The target is a DUF5675 domain-containing protein.

Target sequence: MELKVVRYSSSEESTLGLLLIDGVFACYTLEDEHRDVKVAGETRIPAGRYRIQLRTFGGHHWRYMKRYGAEFHKGMLQIMDVPGFTDILIHKGNDDDDTAGCLLVGDSATNNQVKDGFIGSSTVAYNRIYPVVRDTILKGSEVFIEMRDEILKKRH

Starting minibinder sequence: QIIRIKIPESLGEEEIDSYLNDLNYQGYGSDHIKMSEEEVNGEKYVVVEMPAKNLENIYNELKENAEAFKNDKKIQKRFERFKKFYDEAKKQQ

A model of the two together, with the target as the first chain:
Amino acid sequence: MELKVVRYSSSEESTLGLLLIDGVFACYTLEDEHRDVKVAGETRIPAGRYRIQLRTFGGHHWRYMKRYGAEFHKGMLQIMDVPGFTDILIHKGNDDDDTAGCLLVGDSATNNQVKDGFIGSSTVAYNRIYPVVRDTILKGSEVFIEMRDEILKKRH
Amino acid sequence: QIIRIKIPESLGEEEIDSYLNDLNYQGYGSDHIKMSEEEVNGEKYVVVEMPAKNLENIYNELKENAEAFKNDKKIQKRFERFKKFYDEAKKQQ
């Protein structure tokens, strides 16, 4: 299974993208902004192709286990082997305050050139996408995510 | 030393998730955090247990970023949010 995030709008605070699953549009994404030098918790991950695995430990895993129960939640979706980054998850959230380097998913997006980036209906998008990726991994198939950069706009 | 921090469930899912996002800080938190539930006098709590040094390291790094990037509203907001959690954690000790 091939996930692709096409980054299309960068601001000082956030990066908006499109998530494709095997070439089919699935939802919008939100990440932290691009930085030339990483500031931990404030910087999006580099472009590249990364393996996704289920993470069955840590605070998000415990919280999602409580929220969703063990039938639905089989671990957090972790983006693996990112150079200079650890603990990069795909999870729910609406804006750059919620991301801390992670990838957020949602069914609507604002214009982050006008206001701080925001994605809506994150729970609905997560609940639709998570089972598809989860089940692929549990069947023993590999899942990869490709992060693709846009033409970056520098702040003035 | 392991510190133990109680977070009231009454704060709501978004605020609790915000604290967990901040604690999922590179290299300090996620695989060293233990989570549990506790009820005291009818009040439910999320309990976070973590190395005290990890809490201090996260706080100090966020503070240093806020000092270095004084005009970056996002960095300032993240530090001020984490400082509220940090102060409550220290108060509970």

Every structure and every effect on binding described here is a computer prediction, not a measurement.

## Trial 1: I75E

I75, in the binder's third helix, rests against target E42. Is predicted binding lost with I75E?

Yes, it declines. E75 still lies against target E42, but now two negative charges sit side by side, and their repulsion is the likely cause. The starting design remains the template, the best design so far and the one on which the next change is made.

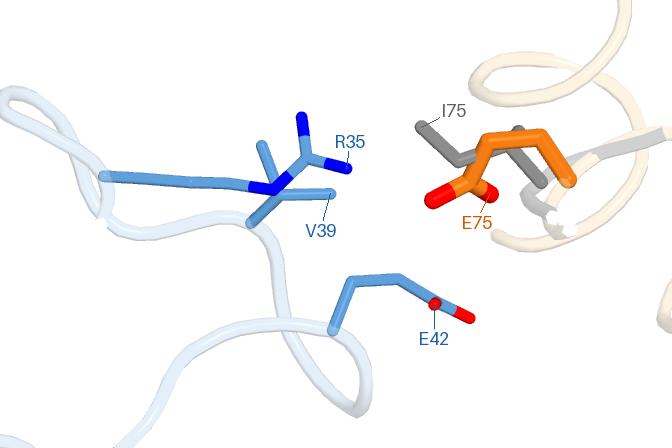
I75E near target R35, V39 and E42, with the old side chain in gray, the new one in orange and the target's residues in blue. In every panel, a dashed line is a polar contact in that particular model; only those that persist from model to model count as bonds in the text.

## Trial 2: F69Y

The binder's loop residue F69 touches target V39. Would you label F69Y a gain, a loss or neutral for binding?

Neutral, by prediction. Y69 keeps the contact with target V39, which suggests that the shared aromatic ring does the work and the hydroxyl adds little. The template keeps F69.

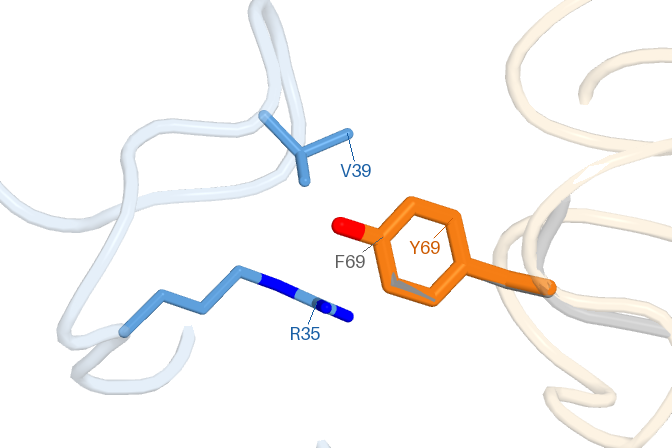
F69Y beside target R35 and V39.

## Trial 3: D17V + M35V

D17, in the binder's first helix, forms salt bridges with target R63 and R67. M35, on its second strand, lies against target G59 and W62 and hydrogen-bonds to W62 through its own backbone. Is D17V + M35V bad news for binding?

Yes, the prediction is very bad news. The variant cannot be placed reliably on the target, so its contacts are unknown. Valine has neither aspartate's charge nor methionine's reach, and either loss could be responsible. Both changes are dropped.

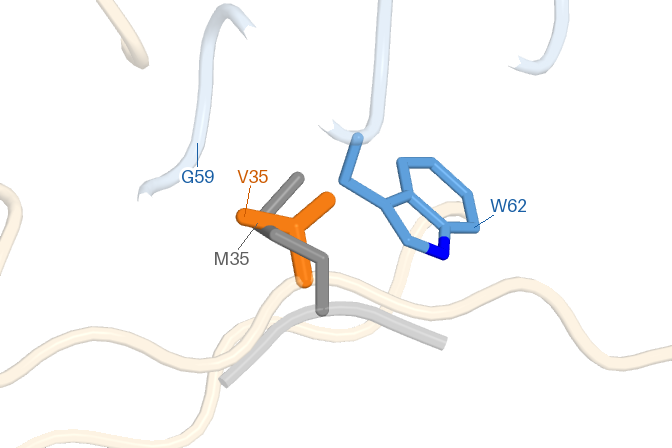
M35V near target G59 and W62, with the variant laid onto the template's pose.

## Trial 4: E13Q + E37Q

Binder E13, in the first helix, pairs with target R67, while binder E37, on the second strand, pairs with target K66 and touches W62. Does E13Q + E37Q cost binding?

Yes, predicted binding falls, and the template stands. Q13 hydrogen-bonds to target R63 and Q37 to target K66, but both salt bridges are gone, as is one between binder E9 and target R63. This positive patch probably prefers acids to neutral amides.

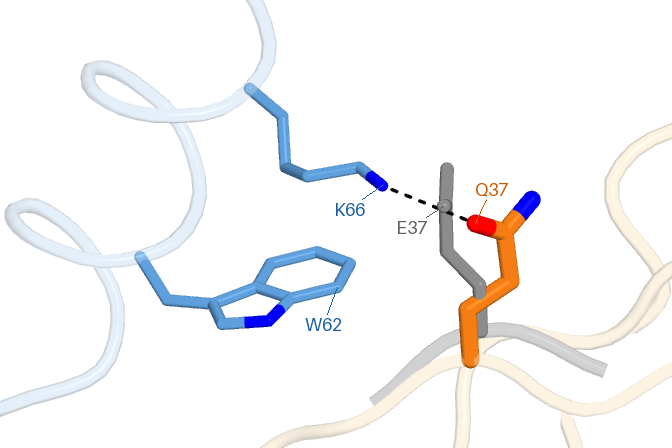
E37Q beside target W62 and K66.

## Trial 5: Y25I

Y25, in the loop after the binder's first helix, leans on target A40. Is Y25I a gain, a loss or neutral?

A gain in predicted binding. I25 keeps the contact with target A40 and adds G41. A compact, branched side chain may fit these very small residues better than a broad ring does. Y25I enters the template.

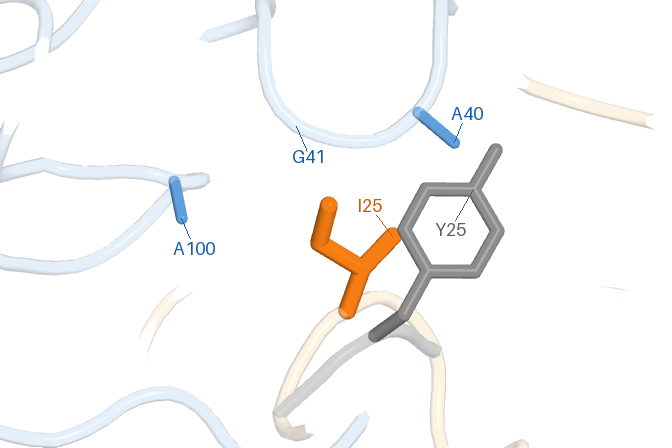
Y25I with target A40, G41 and A100.

## Trial 6: I25R + R78A

Binder I25 now covers target A40 and G41. R78, in the binder's third helix, forms a salt bridge with target E42, hydrogen-bonds to the G41 backbone and touches A100. Would you expect I25R + R78A to be bad news?

Yes, it is bad news for modelled binding, and neither change is kept. A78 only grazes target E42, while R25 takes up much the same contacts with target E42, G41 and A100. An arginine arriving from the loop apparently cannot make up for losing both original side chains.

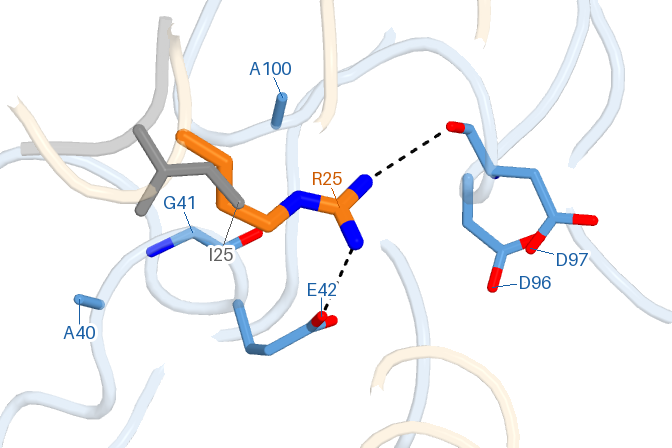
I25R among target A40, G41, E42, D97 and A100.

## Trial 7: N65M + D72V

N65, in the binder's second helix, touches target V39. The binder's loop residue D72 forms a salt bridge with target R35, though it also sits near the like-charged E33. Is binding lost with N65M + D72V?

Yes, computed binding drops sharply, so the template is unchanged. M65 still meets target V39, but V72 finds no lasting partner. Losing the bridge to target R35 plausibly outweighs any relief from repulsion, although M65 may share the blame.

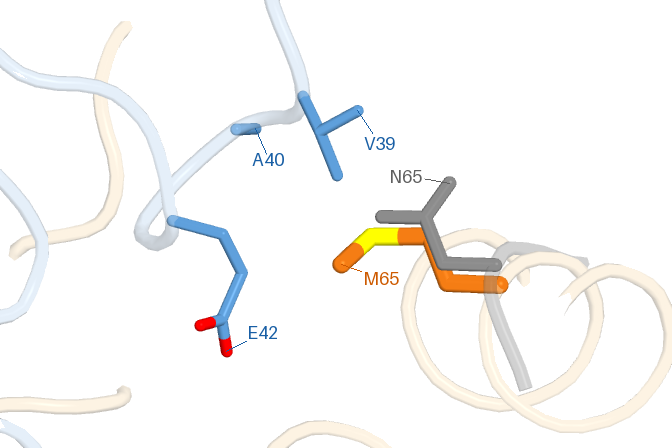
N65M near target V39, A40 and E42.

## Trial 8: N24R + E37Y

N24, at the end of the binder's first helix, touches target H60 and hydrogen-bonds to the D87 backbone. Binder E37 meets target W62 and pairs with K66. How would you label N24R + E37Y: gain, loss or neutral?

A large predicted loss, and the pair is discarded. R24 reaches target L89 and bonds to the backbones of D87 and T99, while Y37 lies against target W62 and K66 without a salt bridge. The missing charge pair may be the cost, or arginine may be too bulky for its site.

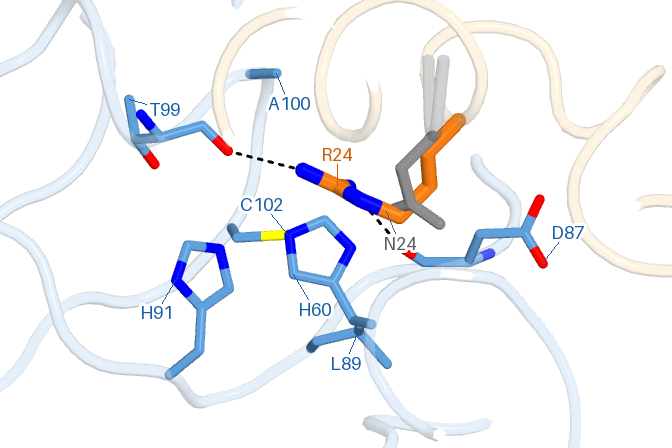
N24R among target H60, D87, L89 and T99.

## Trial 9: F69L + K74H

Binder F69 rests on target V39. K74, in the binder's third helix, forms salt bridges with target D32, E33 and E42 and bonds to the backbone of target E13. Is F69L + K74H bad news?

Yes, predicted binding weakens, and the template stays. L69 only brushes the target, and H74 hydrogen-bonds to target E42 and D97 but forms no salt bridges. A shorter, mostly neutral histidine probably suits this acidic cluster less well, though its effect cannot be separated from that of F69L.

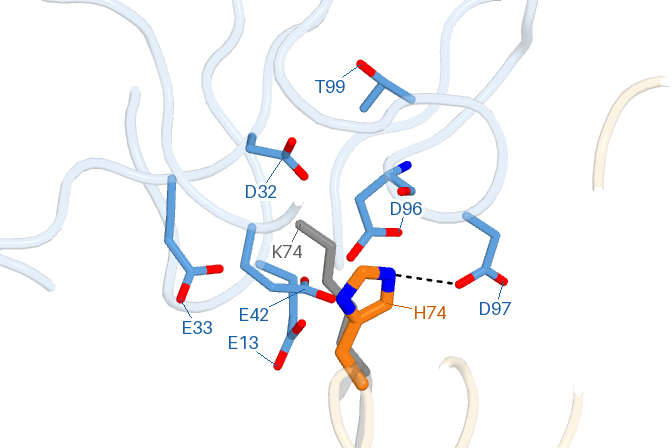
K74H among target E13, D32, E33, E42, D96 and D97.

## Trial 10: Q26E + S30G

In the loop after the binder's first helix, Q26 hydrogen-bonds to target K38, and S30 to target R55 and D87. Does binding decline with Q26E + S30G?

No, it is predicted to improve, and both changes join the template. E26 forms a salt bridge with target K38 and touches A40, while G30 makes only glancing contact. The benefit could come from the new charge pair or from glycine letting the loop settle differently.

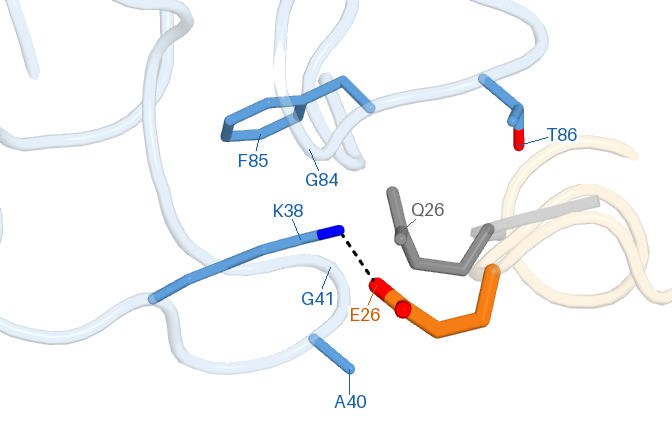
Q26E with target K38, A40, G84 and F85.

## Trial 11: G27K + I75D

The backbone of the binder's loop residue G27 hydrogen-bonds to target T86, and binder I75 sits against target E42. Gain, loss or neutral for G27K + I75D?

A large loss in predicted binding, with no dependable bound structure to inspect. D75 may repel target E42, as E75 seemed to, and lysine may not fit where the loop has a glycine. Neither change is carried forward.

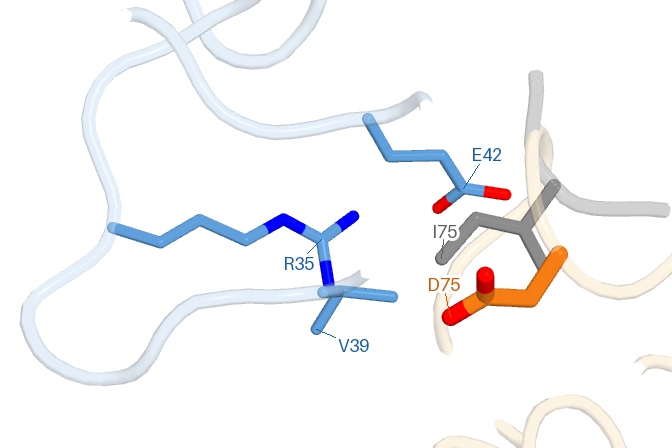
I75D with target R35, V39 and E42.

## Trial 12: N24D + E26Q

Binder N24 touches target H60 and bonds to the D87 backbone, while binder E26 pairs with target K38. Do you think N24D + E26Q is bad news?

No, it is good news for predicted binding, and this variant becomes the template. D24 forms a salt bridge with target R55 despite lying close to the negative D87, and Q26 returns to hydrogen bonding with target K38. Nearby, binder D17 and L20 gain contact with target H60, and binder N21 bonds to target H91. The new bridge and the helix's added contacts are a plausible explanation, but neither change is tested alone.

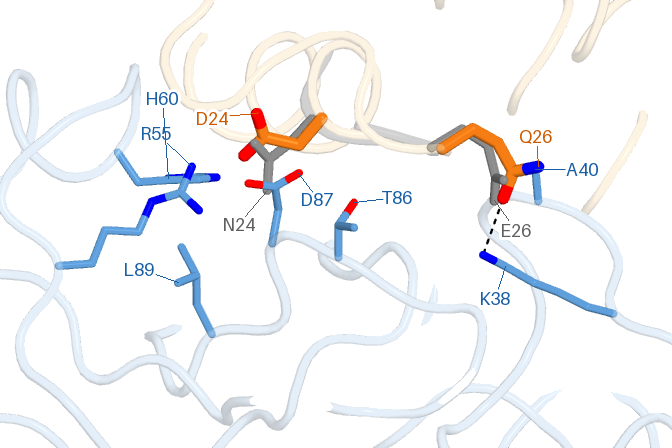
N24D + E26Q with target K38, A40, R55, H60 and D87.

## Trial 13: D24E

Binder D24 pairs with target R55 and lies against D87. Is binding lost with D24E, which keeps the charge and adds one carbon?

Yes, modelled binding declines, so D24 stays. E24 bonds to target H60 and the G59 backbone instead of R55, and binder D17 and L20 lose touch with target H60. Length therefore seems to matter here even when the charge is the same.

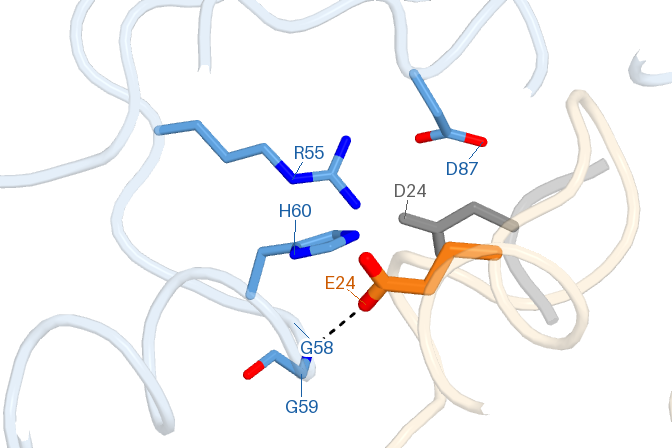
D24E near target R55, G59, H60 and D87.

## Trial 14: R78N

Binder R78 forms a salt bridge with target E42 and hydrogen-bonds to the backbones of target G41, D96 and T99. Would you call R78N a gain, a loss or neutral?

A large predicted loss. N78 manages only a hydrogen bond to target E42. Asparagine likely lacks the reach and charge to hold an acid and the surrounding backbone at once. The template keeps R78.

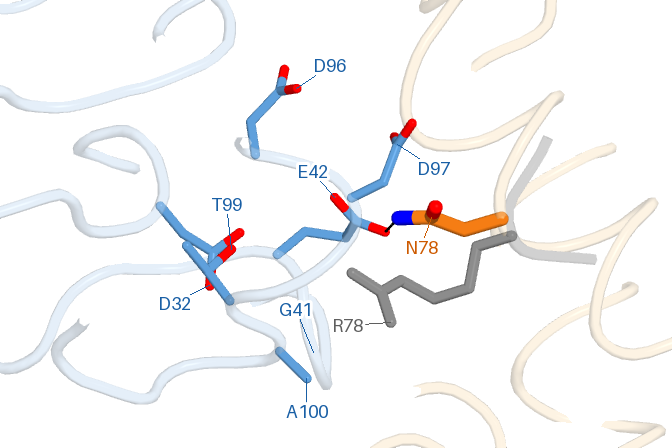
R78N among target G41, E42, D96 and T99.

## Trial 15: L62I

L62, in the binder's second helix, only skims target A40. Is L62I bad news for binding?

No, the prediction is neither good nor bad. I62 has no consistent contact with the target, and a swap between similar side chains at the edge of the interface probably matters little. L62 stays in the template.

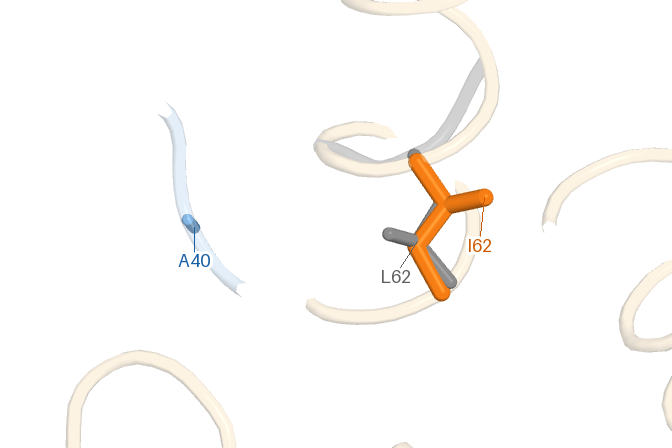
L62I near target A40.

## Trial 16: I33Y + R81H

The binder's loop residue I33 hardly reaches target G59, and R81, in its third helix, hydrogen-bonds to the backbone of target D97. Does I33Y + R81H weaken binding?

Yes, predicted binding falls steeply, and both changes are set aside. Y33 settles against target G59, but H81 loses hold of the target, and binder D24 loses its bridge to target R55. Histidine may be too short, or the larger ring at position 33 may disturb neighbouring contacts.

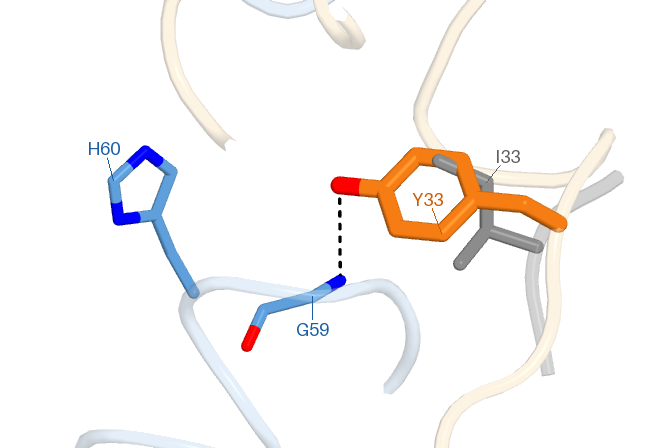
I33Y beside target G59 and H60.

## Trial 17: E13G + D24N

Binder E13 pairs with target R67, and binder D24 with target R55. Which label fits E13G + D24N: gain, loss or neutral?

Loss, and a large one by prediction, so the template holds. G13 only grazes target R63, and N24 returns to target H60 and the D87 backbone. Losing both salt bridges is the likely cause, and glycine may also loosen the first helix.

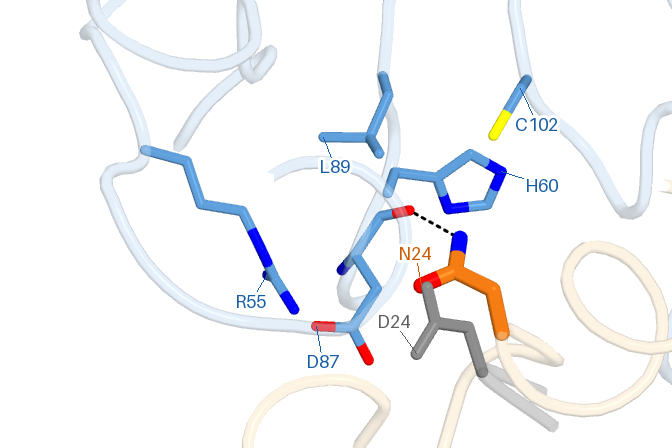
D24N near target R55, H60 and D87.

## The resulting design

The best design is the template from trial 12, which differs from the start by N24D + Y25I + S30G and is predicted to bind far better.

Final minibinder sequence: QIIRIKIPESLGEEEIDSYLNDLDIQGYGGDHIKMSEEEVNGEKYVVVEMPAKNLENIYNELKENAEAFKNDKKIQKRFERFKKFYDEAKKQQ

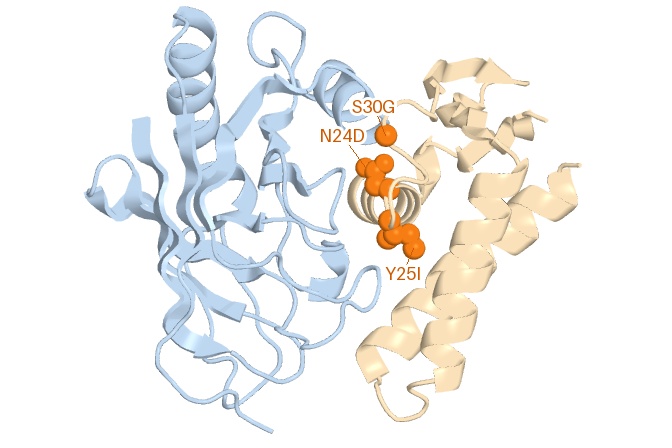
The whole final complex, with the target in pale blue, the binder in pale orange and the side chains that differ from the start as orange spheres.

## What this target wants

The predictions favor a binder that matches two oppositely charged regions. Facing the target's acidic D32, E33, E42, D96 and D97, they favor long, positive side chains on the binder's third helix. The evidence is clearest for R78, which is changed alone. K74 and R81 are changed only alongside other residues, and K77 is untested. Facing target R63, K66 and R67, they favor acids at binder positions 13, 17 and 37, with another at 72 for target R35, all judged from paired changes. At binder position 24, a short aspartate that pairs with target R55 does better than glutamate.

Among the nonpolar contacts, the predictions favor isoleucine over tyrosine at binder position 25, against target A40, and accept either phenylalanine or tyrosine at 69, against target V39. The best design also keeps M35 against target W62 and I75 against target E42. Its loop offers Q26 to target K38 and the G27 backbone to target T86, with another glycine at 30.

The predictions argue against an acid at binder position 75, a longer side chain at 24, and shortening or neutralizing the charged residues that face those two regions. New contacts alone are a poor guide, since several variants gain them and are still predicted to bind less well.